Target, protein NATD1 from Ornithodoros (possibly a single domain of it): MSAASRYSSQPFHVEHDEKNKEFFIRLGKDKAVLQYEVVNATTLDLVHTEVPESMRGQGIAKHLAKAAFDHLVERHLKGKLTCTYLAKYARESTNPEYAKHTFL

Starting nanobody: EVQLVESGGGVVQPGGSLRLSCAASGSTVSDALLAWYRQAPGKQRELVALISSGGNIDSADSVKGRFTISRVNAKDTVYLQMNSLRPEDTALYYCYMIVLRGGDYTEYWGQGTLVTVSS

The predicted pose of the binder on its target:
């Protein structure tokens, strides 16, 4: 195998661990996470996004953000954007449904 | 009260150009997602173009390469530059704003400005 084949081009699979209140992507021993808190029955606080240095440069934070925001839309929830990366993601998004389901 | 006021509509020949403006009063636009929609007689309202608060643009396939949305936050204004106009672009054009702030979102619509493309 060439060195290039070790850099996956396949879609990242984002998993949602509702018990631990996080979205994550695992690649081998490495794990990128988006963590949230439950504010009430209709509102989450999206508090932290972390991508290990070994996983950076592959758009992993964007995949986590998309999964979390899609979850808000699909479940009719609102998301407070305490995480500054996610606030930036929301400001850059052209999806009006995301604007309707997030706030600062 | 927040208001959106469109201007710049009119009658133009096919191939011509128009620039629509939408001024927001009672609020700044810097944190808003801004868009233009249009509705032709007898048809559903459709998205024409939008611009995120961060400046990213998405446009309908039917207008790509011909229409350009832009914003000047200092003037609380969004624009639609319409080039190479076609008869099928004839519609009432609406300014649209969603404010992305604390609490909840608020949607605002303008009254519309008429664009007629005819020979």
């Amino acid at each position: 195998m060439s060195a290039a084949s070790r850099y996956s081009s396949q879609p990242f699979h984002v998993e949602h661990d509702e018990k631990n209140k996080e979205f994550f992507i695992r690649l081998g021993k490495d794990k990128a996470v988006l963590q949230y808190e439950v504010v009430n029955a209709t509102t989450l606080d999206l508090v932290h996004t972390e991508v290990p240095e070994s996983m950076r440069g592959q758009g992993i934070a964007k995949h986590l953000a998309k999964a979390a925001f899609d979850h808000l839309v699909e479940r009719h929830l609102k998301g407070k954007l305490t995480c500054t990366y996610l606030a930036k993601y929301a400001r850059e998004s052209t999806n009006p449904e995301y604007a309707k389901h997030t706030f600062l | 009260e927040v208001q959106l006021v469109e201007s710049g509509g009119g009658v133009v020949q096919p191939g011509g150009s128009l620039r629509l403006s939408c001024a927001a009063s009672g609020s700044t636009v810097s944190d808003a997602l801004l868009a233009w929609y249009r509705q032709a007689p007898g048809k559903q309202r459709e998205l024409v173009a939008l611009i995120s608060s961060g400046g990213n643009i998405d446009s309908a396939d039917s207008v790509k390469g011909r229409f350009t949305i832009s914003r000047v936050n200092a003037k609380d204004t969004v624009y639609l530059q319409m080039n190479s106009l076609r008869p099928e672009d004839t519609a009432l054009y609406y300014c649209y704003m969603i404010v992305l702030r604390g609490g909840d979102y608020t949607e605002y619509w303008g009254q519309g400005t008429l664009v007629t493309v005819s020979s």

The site comprised target residues R91, E92, P96, A99 and K100 in helices, K78 in a strand, and S93, T94, T102 and F103 in loops. The nanobody's CDR2 lay along target residues 91 to 96, CDR1 touched P96, and CDR3 reached from P96 to F103 and K78. Numbering is sequential along each chain, not by an antibody scheme.

All structures and binding outcomes here were computed, and none was measured. Each variant was compared with the parent sequence, the best design up to that point.

## Variant 1: positions 50 and 98

L to D at position 50 with I to R at position 98 brought a large predicted loss in binding. Binder L50 had packed on target T94 and P96, and binder I98 on target P96, A99 and K100. The variant had no reliable pose, perhaps because charges suited this largely nonpolar patch poorly.

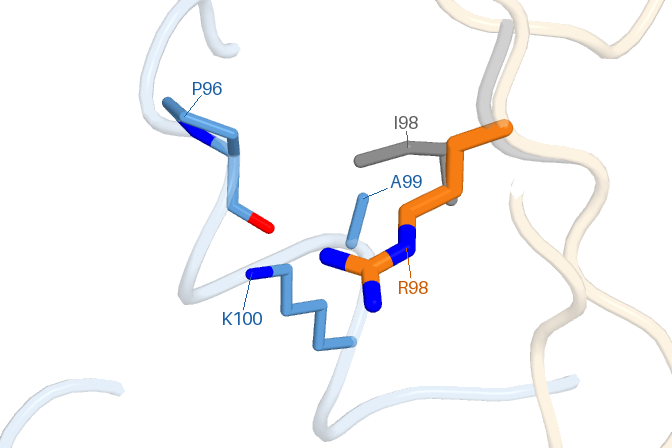
I to R at position 98, overlaid on the parent's pose near target P96, A99 and K100, with the old side chain gray, the new one orange and the target blue. Dashes in these pictures mark polar contacts in a single prediction; the text goes by what most predictions agree on, which may be fewer bonds.

## Variant 2: positions 56 and 101

Against the parent sequence, N to H at position 56 with R to Y at position 101 sharply lowered predicted affinity. Binder N56 had hydrogen-bonded to the backbone of target E92, while binder R101 had no consistent contact. No dependable pose emerged; the histidine ring may have been unable to reproduce that bond.

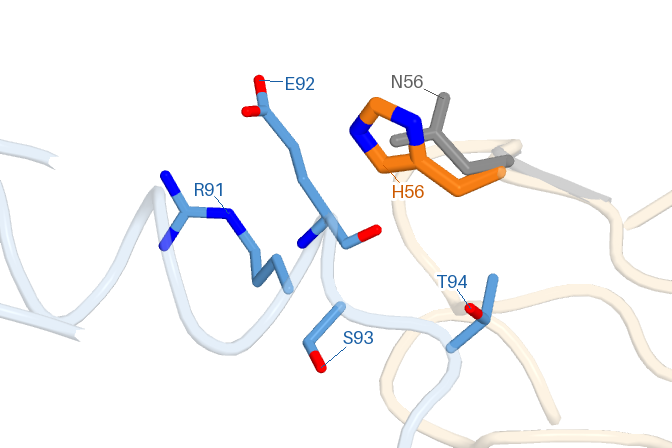
N to H at position 56, overlaid on the parent's pose near target R91 to T94.

## Variant 3: position 98

The variant with I to L at position 98 was predicted to bind far more weakly. Merely moving a branch in the CDR3 side chain that lay on target P96, A99 and K100 left the pose uncertain. Shape therefore seemed to matter beyond hydrophobicity.

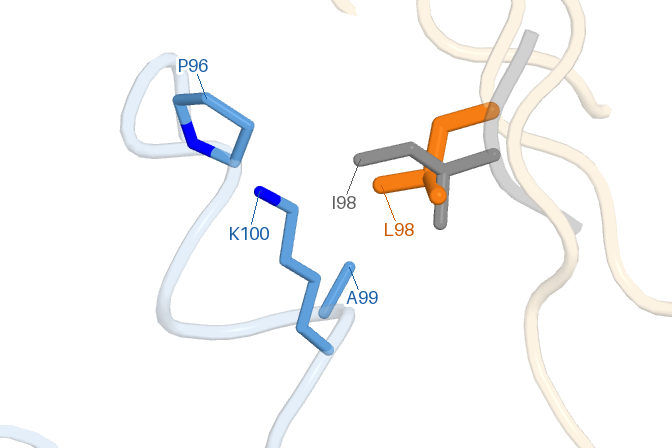
I to L at position 98, beside target P96, A99 and K100.

## Variant 4: positions 33 and 104

L to I at position 33 with D to L at position 104 meant a loss in modelled binding. Binder L33 had rested on target P96, and binder D104 had formed a salt bridge with target K78, which leucine cannot do. The complex was unresolved, and neither edit could be blamed alone.

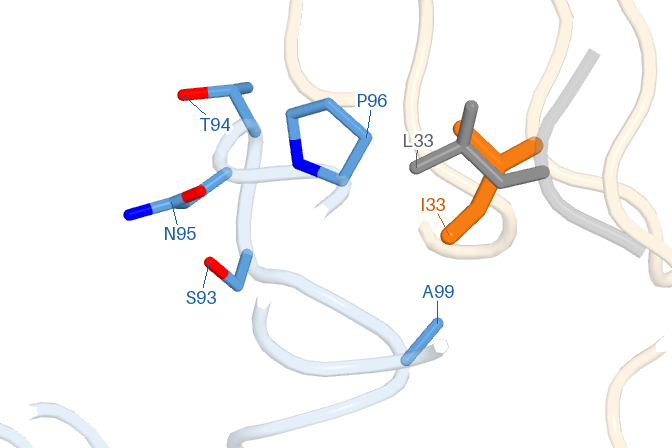
L to I at position 33, beside target S93 to P96 and A99.

## Variant 5: position 58

D to G at position 58 lowered predicted affinity. Binder D58 in CDR2 had packed against target T94. Glycine offers no side chain for packing and loosens the backbone, either of which could explain why no clear pose was found.

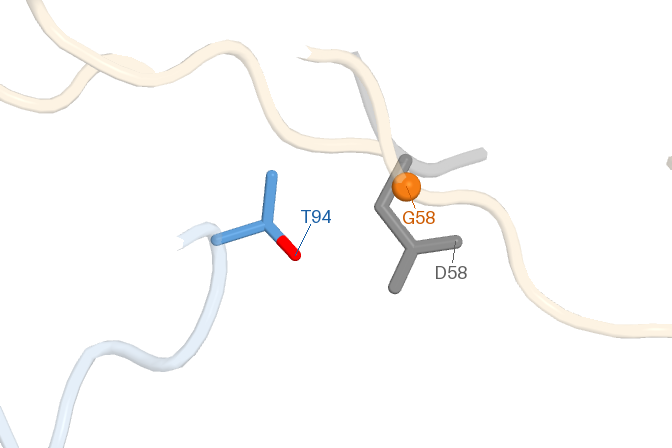
D to G at position 58, beside target T94.

## Variant 6: positions 103 and 107

With G to L at position 103 and E to S at position 107, the nanobody was expected to bind much more weakly. Binder G103 had only grazed target F103, but binder E107 had paired with target K100. Removing that charge may have contributed to the unsettled pose.

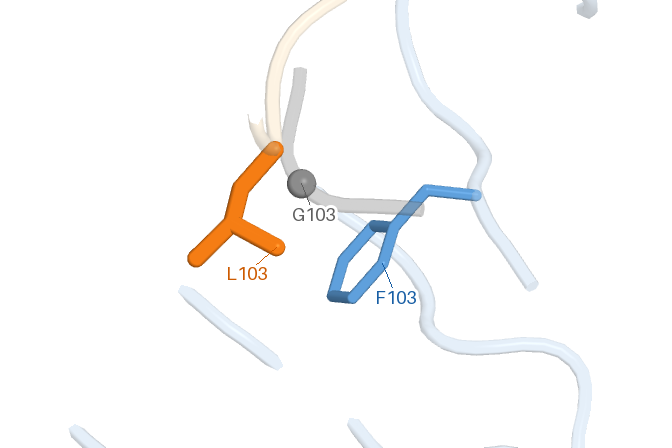
G to L at binder position 103, beside target F103.

## Variant 7: position 103

G to T at position 103 produced a predicted gain in binding. Binder T103 packed on target F103 and made a backbone hydrogen bond to target K78. Its small, branched side chain plausibly supplied surface for the aromatic ring and steadied CDR3. This variant became the parent sequence.

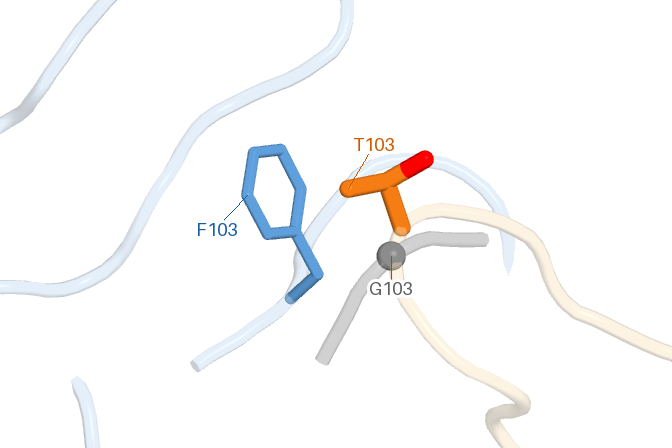
G to T at binder position 103, beside target F103.

## Variant 8: positions 58 and 103

From this new baseline, D to R at position 58 with T to G at position 103 reduced computed affinity. Binder R58 still packed on target T94 and added a hydrogen bond to its backbone. Binder G103 kept the bond to target K78 but lost the packing on target F103, which may have outweighed the addition.

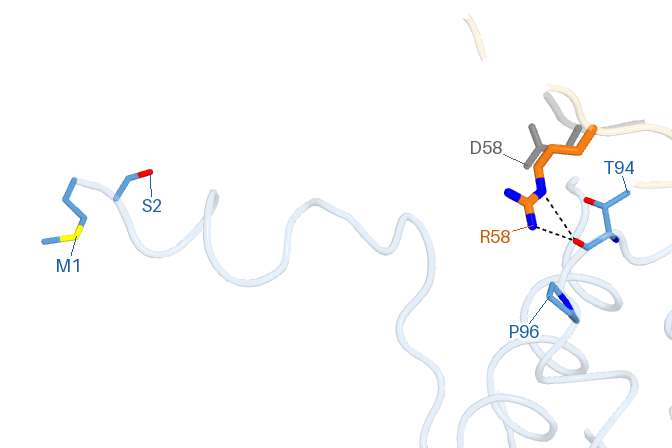
D to R at position 58, with target M1, S2, T94 and P96.

## Variant 9: positions 52 and 57

The variant with S to N at position 52 and I to L at position 57 bound more weakly in the model. Binder N52 kept serine's hydrogen bond to the backbone of target R91 and added one to target S93. However, binder G54 and N56 lost their bonds to target R91 and E92, and binder I98 left target A99. Position 57 just brushed target T94 either way.

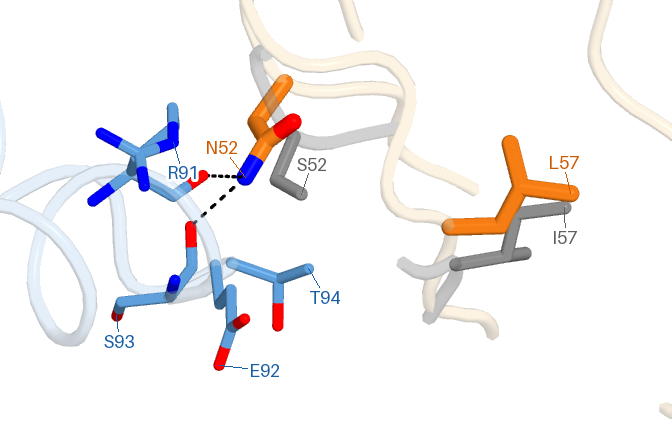
S to N at position 52 and I to L at position 57, beside target R91 to T94.

## Variant 10: positions 52 and 104

S to G at position 52 with D to E at position 104 caused a large predicted loss, with no trustworthy pose. Glycine removed the hydroxyl facing the backbone of target R91. Glutamate kept the charge opposite target K78 but lengthened its reach, so either edit could have been responsible.

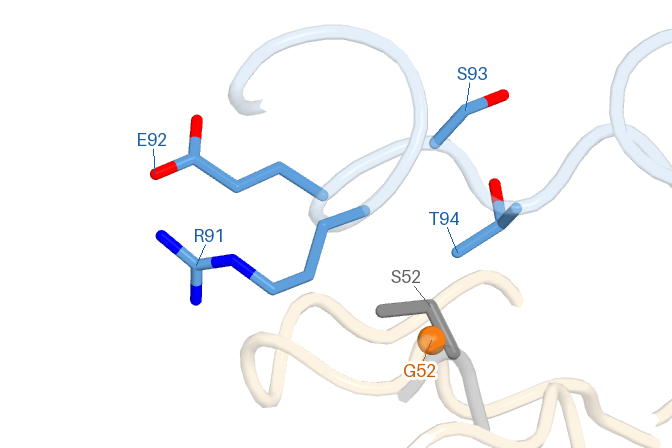
S to G at position 52, beside target R91 to T94.

## Variant 11: positions 58 and 107

D to A at position 58 with E to D at position 107 greatly lowered predicted affinity. Binder A58 still met target T94, and binder D107 still paired with target K100. Elsewhere, binder Y105 gained packing on target A99, T102 and F103, while binder L100 and T103 left target F103 and T103 lost its bond to target K78. The shorter acid may have pulled CDR3 out of position.

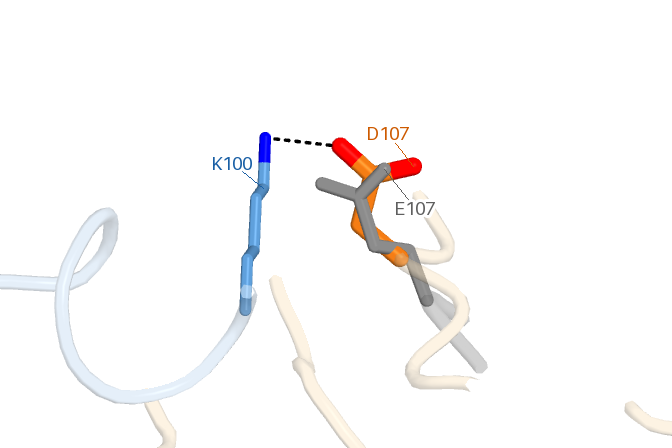
E to D at position 107, beside target K100.

## Variant 12: position 96

The variant with Y to L at position 96 was predicted to bind far more weakly and had no convincing pose. Binder Y96 had scarcely reached target K100, so contacts did not explain this. The ring may have supported the base of CDR3.

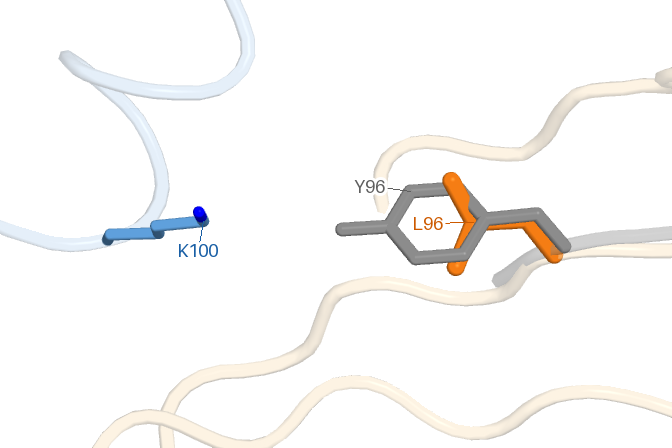
Y to L at binder position 96, beside target K100.

## Variant 13: positions 52 and 98

S to A at position 52 with I to F at position 98 gave a steep loss in modelled binding. Alanine lacked the hydroxyl for the backbone of target R91, and phenylalanine brought a bulky ring to target P96, A99 and K100. Either might have left the pose undetermined.

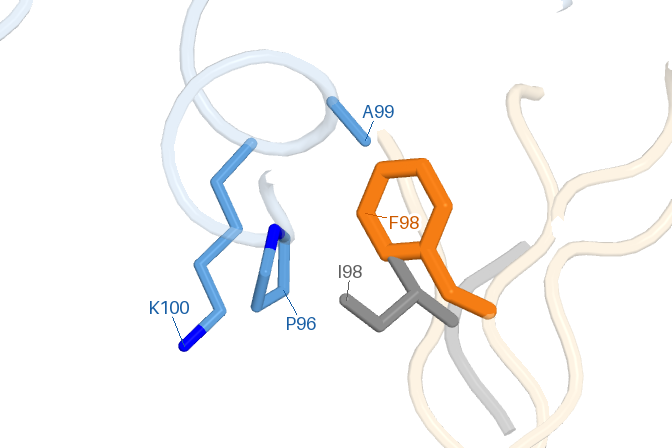
I to F at position 98, beside target P96, A99 and K100.

## Variant 14: positions 52 and 105

S to W at position 52 with Y to S at position 105 cut predicted affinity sharply, and no pose was credible. Tryptophan probably crowded the space by target R91, while serine removed the ring that had lain against target K100.

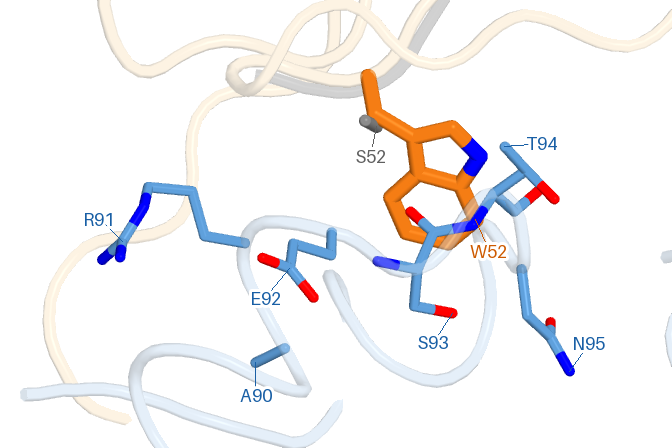
S to W at position 52, overlaid on the parent's pose near target A90 to N95.

## Variant 15: position 103

With T to L at position 103, the nanobody was expected to bind more weakly. Binder L103 kept both the backbone bond to target K78 and the packing on target F103, so the contacts offered no explanation. Threonine's compact shape may have suited the loop better.

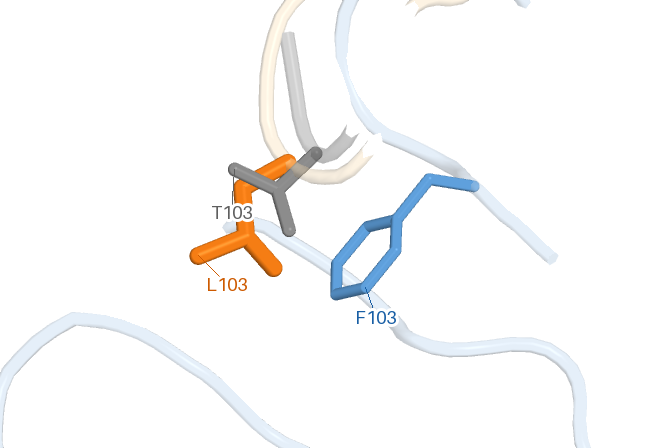
T to L at binder position 103, beside target F103.

## Variant 16: position 52

S to N at position 52, on its own, resulted in a predicted loss. As in variant 9, the added bond to target S93 cost the hydrogen bonds of binder G54 and N56 and the contact of binder I98 with target A99. The longer side chain apparently displaced its neighbors.

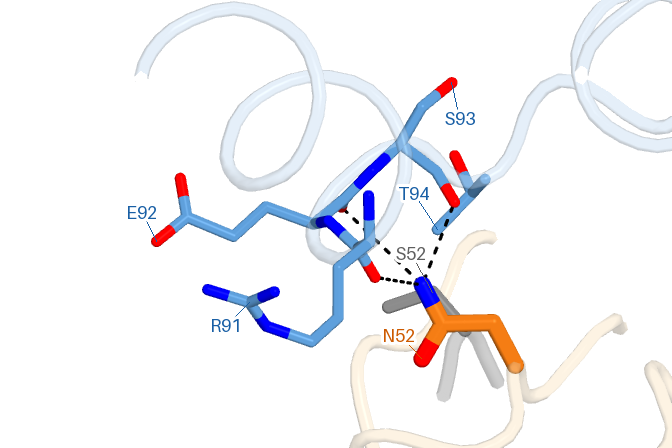
S to N at position 52, beside target R91 to T94.

## Variant 17: positions 58 and 100

D to K at position 58 with L to Q at position 100 raised predicted affinity. Binder K58 kept the packing on target T94. Binder Q100 exchanged leucine's contact with target F103 for hydrogen bonds to the backbone of target A99 and T102. An amide suits exposed backbone near a helix end, though neither edit was tried alone. Both entered the parent sequence.

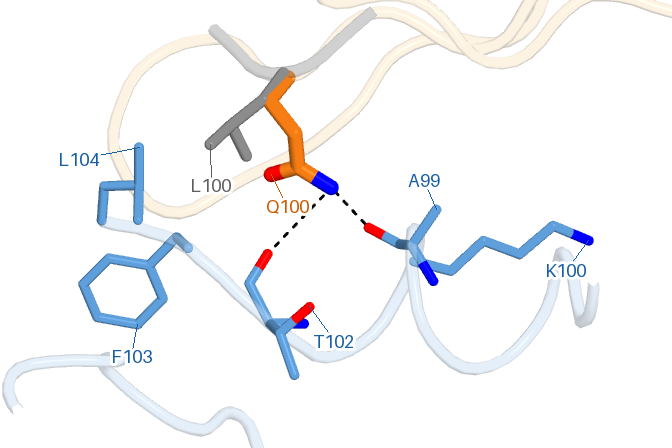
L to Q at binder position 100, beside target A99, K100, T102, F103 and L104.

## Variant 18: positions 33 and 53

The variant with L to I at position 33 and S to A at position 53 was predicted to bind more strongly. Binder I33 only skimmed target S93, P96 and A99, and binder I98 left target A99 and K100. But target R91, which binder S53 had hardly touched, gained packing and a backbone-to-backbone bond from A53, a backbone bond from binder S30 and a salt bridge from binder D31. This closer grip probably outweighed the losses, and the pair was carried forward.

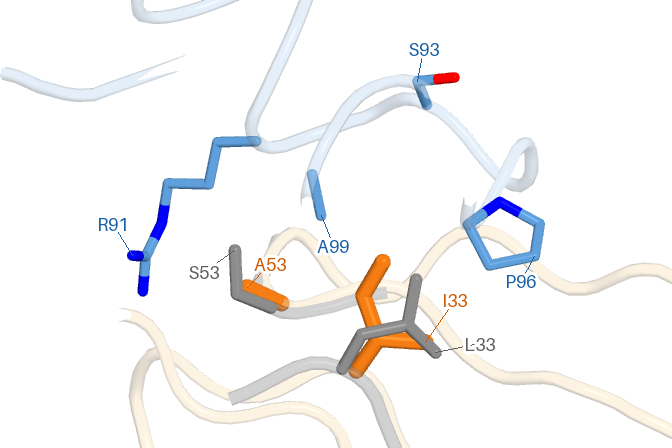
L to I at position 33 and S to A at position 53, beside target R91, S93, P96 and A99.

## Variant 19: positions 53 and 103

A to S at position 53 with T to G at position 103 led to a large predicted loss. Binder S53 bonded to the backbone of target R91 but no longer packed on it, and binder G103 lost its packing on target F103. Binder S30 also released target R91, and binder S52 target E92. New packing of binder Q100 on target A99 evidently did not compensate.

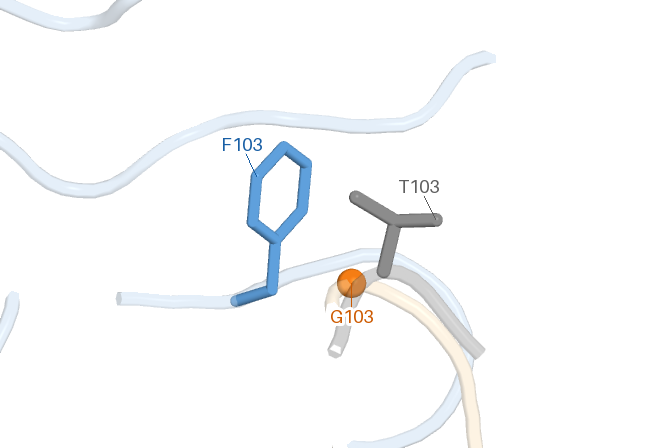
T to G at binder position 103, beside target F103.

## The resulting design

Variant 18 was the best overall, with a confidently modelled interface and far better predicted binding than the start. It carried L to I at position 33, S to A at 53, D to K at 58, L to Q at 100 and G to T at 103.

Final nanobody: EVQLVESGGGVVQPGGSLRLSCAASGSTVSDAILAWYRQAPGKQRELVALISAGGNIKSADSVKGRFTISRVNAKDTVYLQMNSLRPEDTALYYCYMIVQRGTDYTEYWGQGTLVTVSS

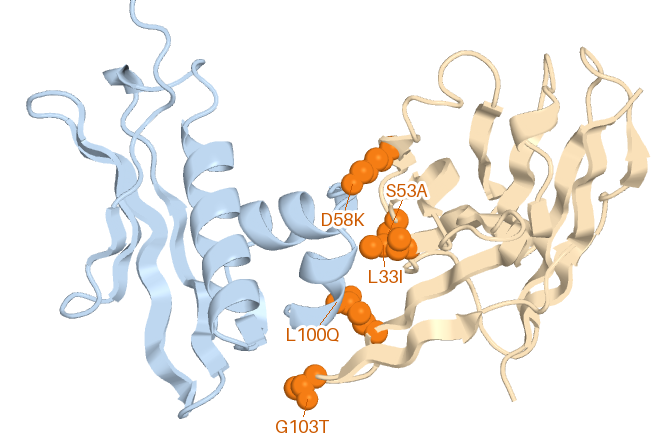
The final complex, with the target pale blue, the binder pale orange and side chains that differ from the start as orange spheres.

## What this target wants

The predictions favored a close fit around target R91 and E92, with serine at binder position 52, glycine at 54 and asparagine at 56 bonding to the target backbone. Alanine at 53, introduced with isoleucine at 33, added packing, and binder D31 paired with target R91. Target T94 and P96 took packing from binder L50, K58 and I98.

In CDR3, the models favored threonine at 103 against target F103 and, alongside lysine at 58, glutamine at 100 for the backbone of target A99 and T102. Binder D104 and E107 matched target K78 and K100, with binder Y105 lying against the latter.

The clearest things to avoid, each predicted to weaken binding alone, were asparagine at binder position 52, glycine at 58 and leucine at 96, 98 or 103. Altering either CDR3 acid also went with predicted losses, though only in paired edits. An added hydrogen bond did not pay in the models when it cost neighboring ones.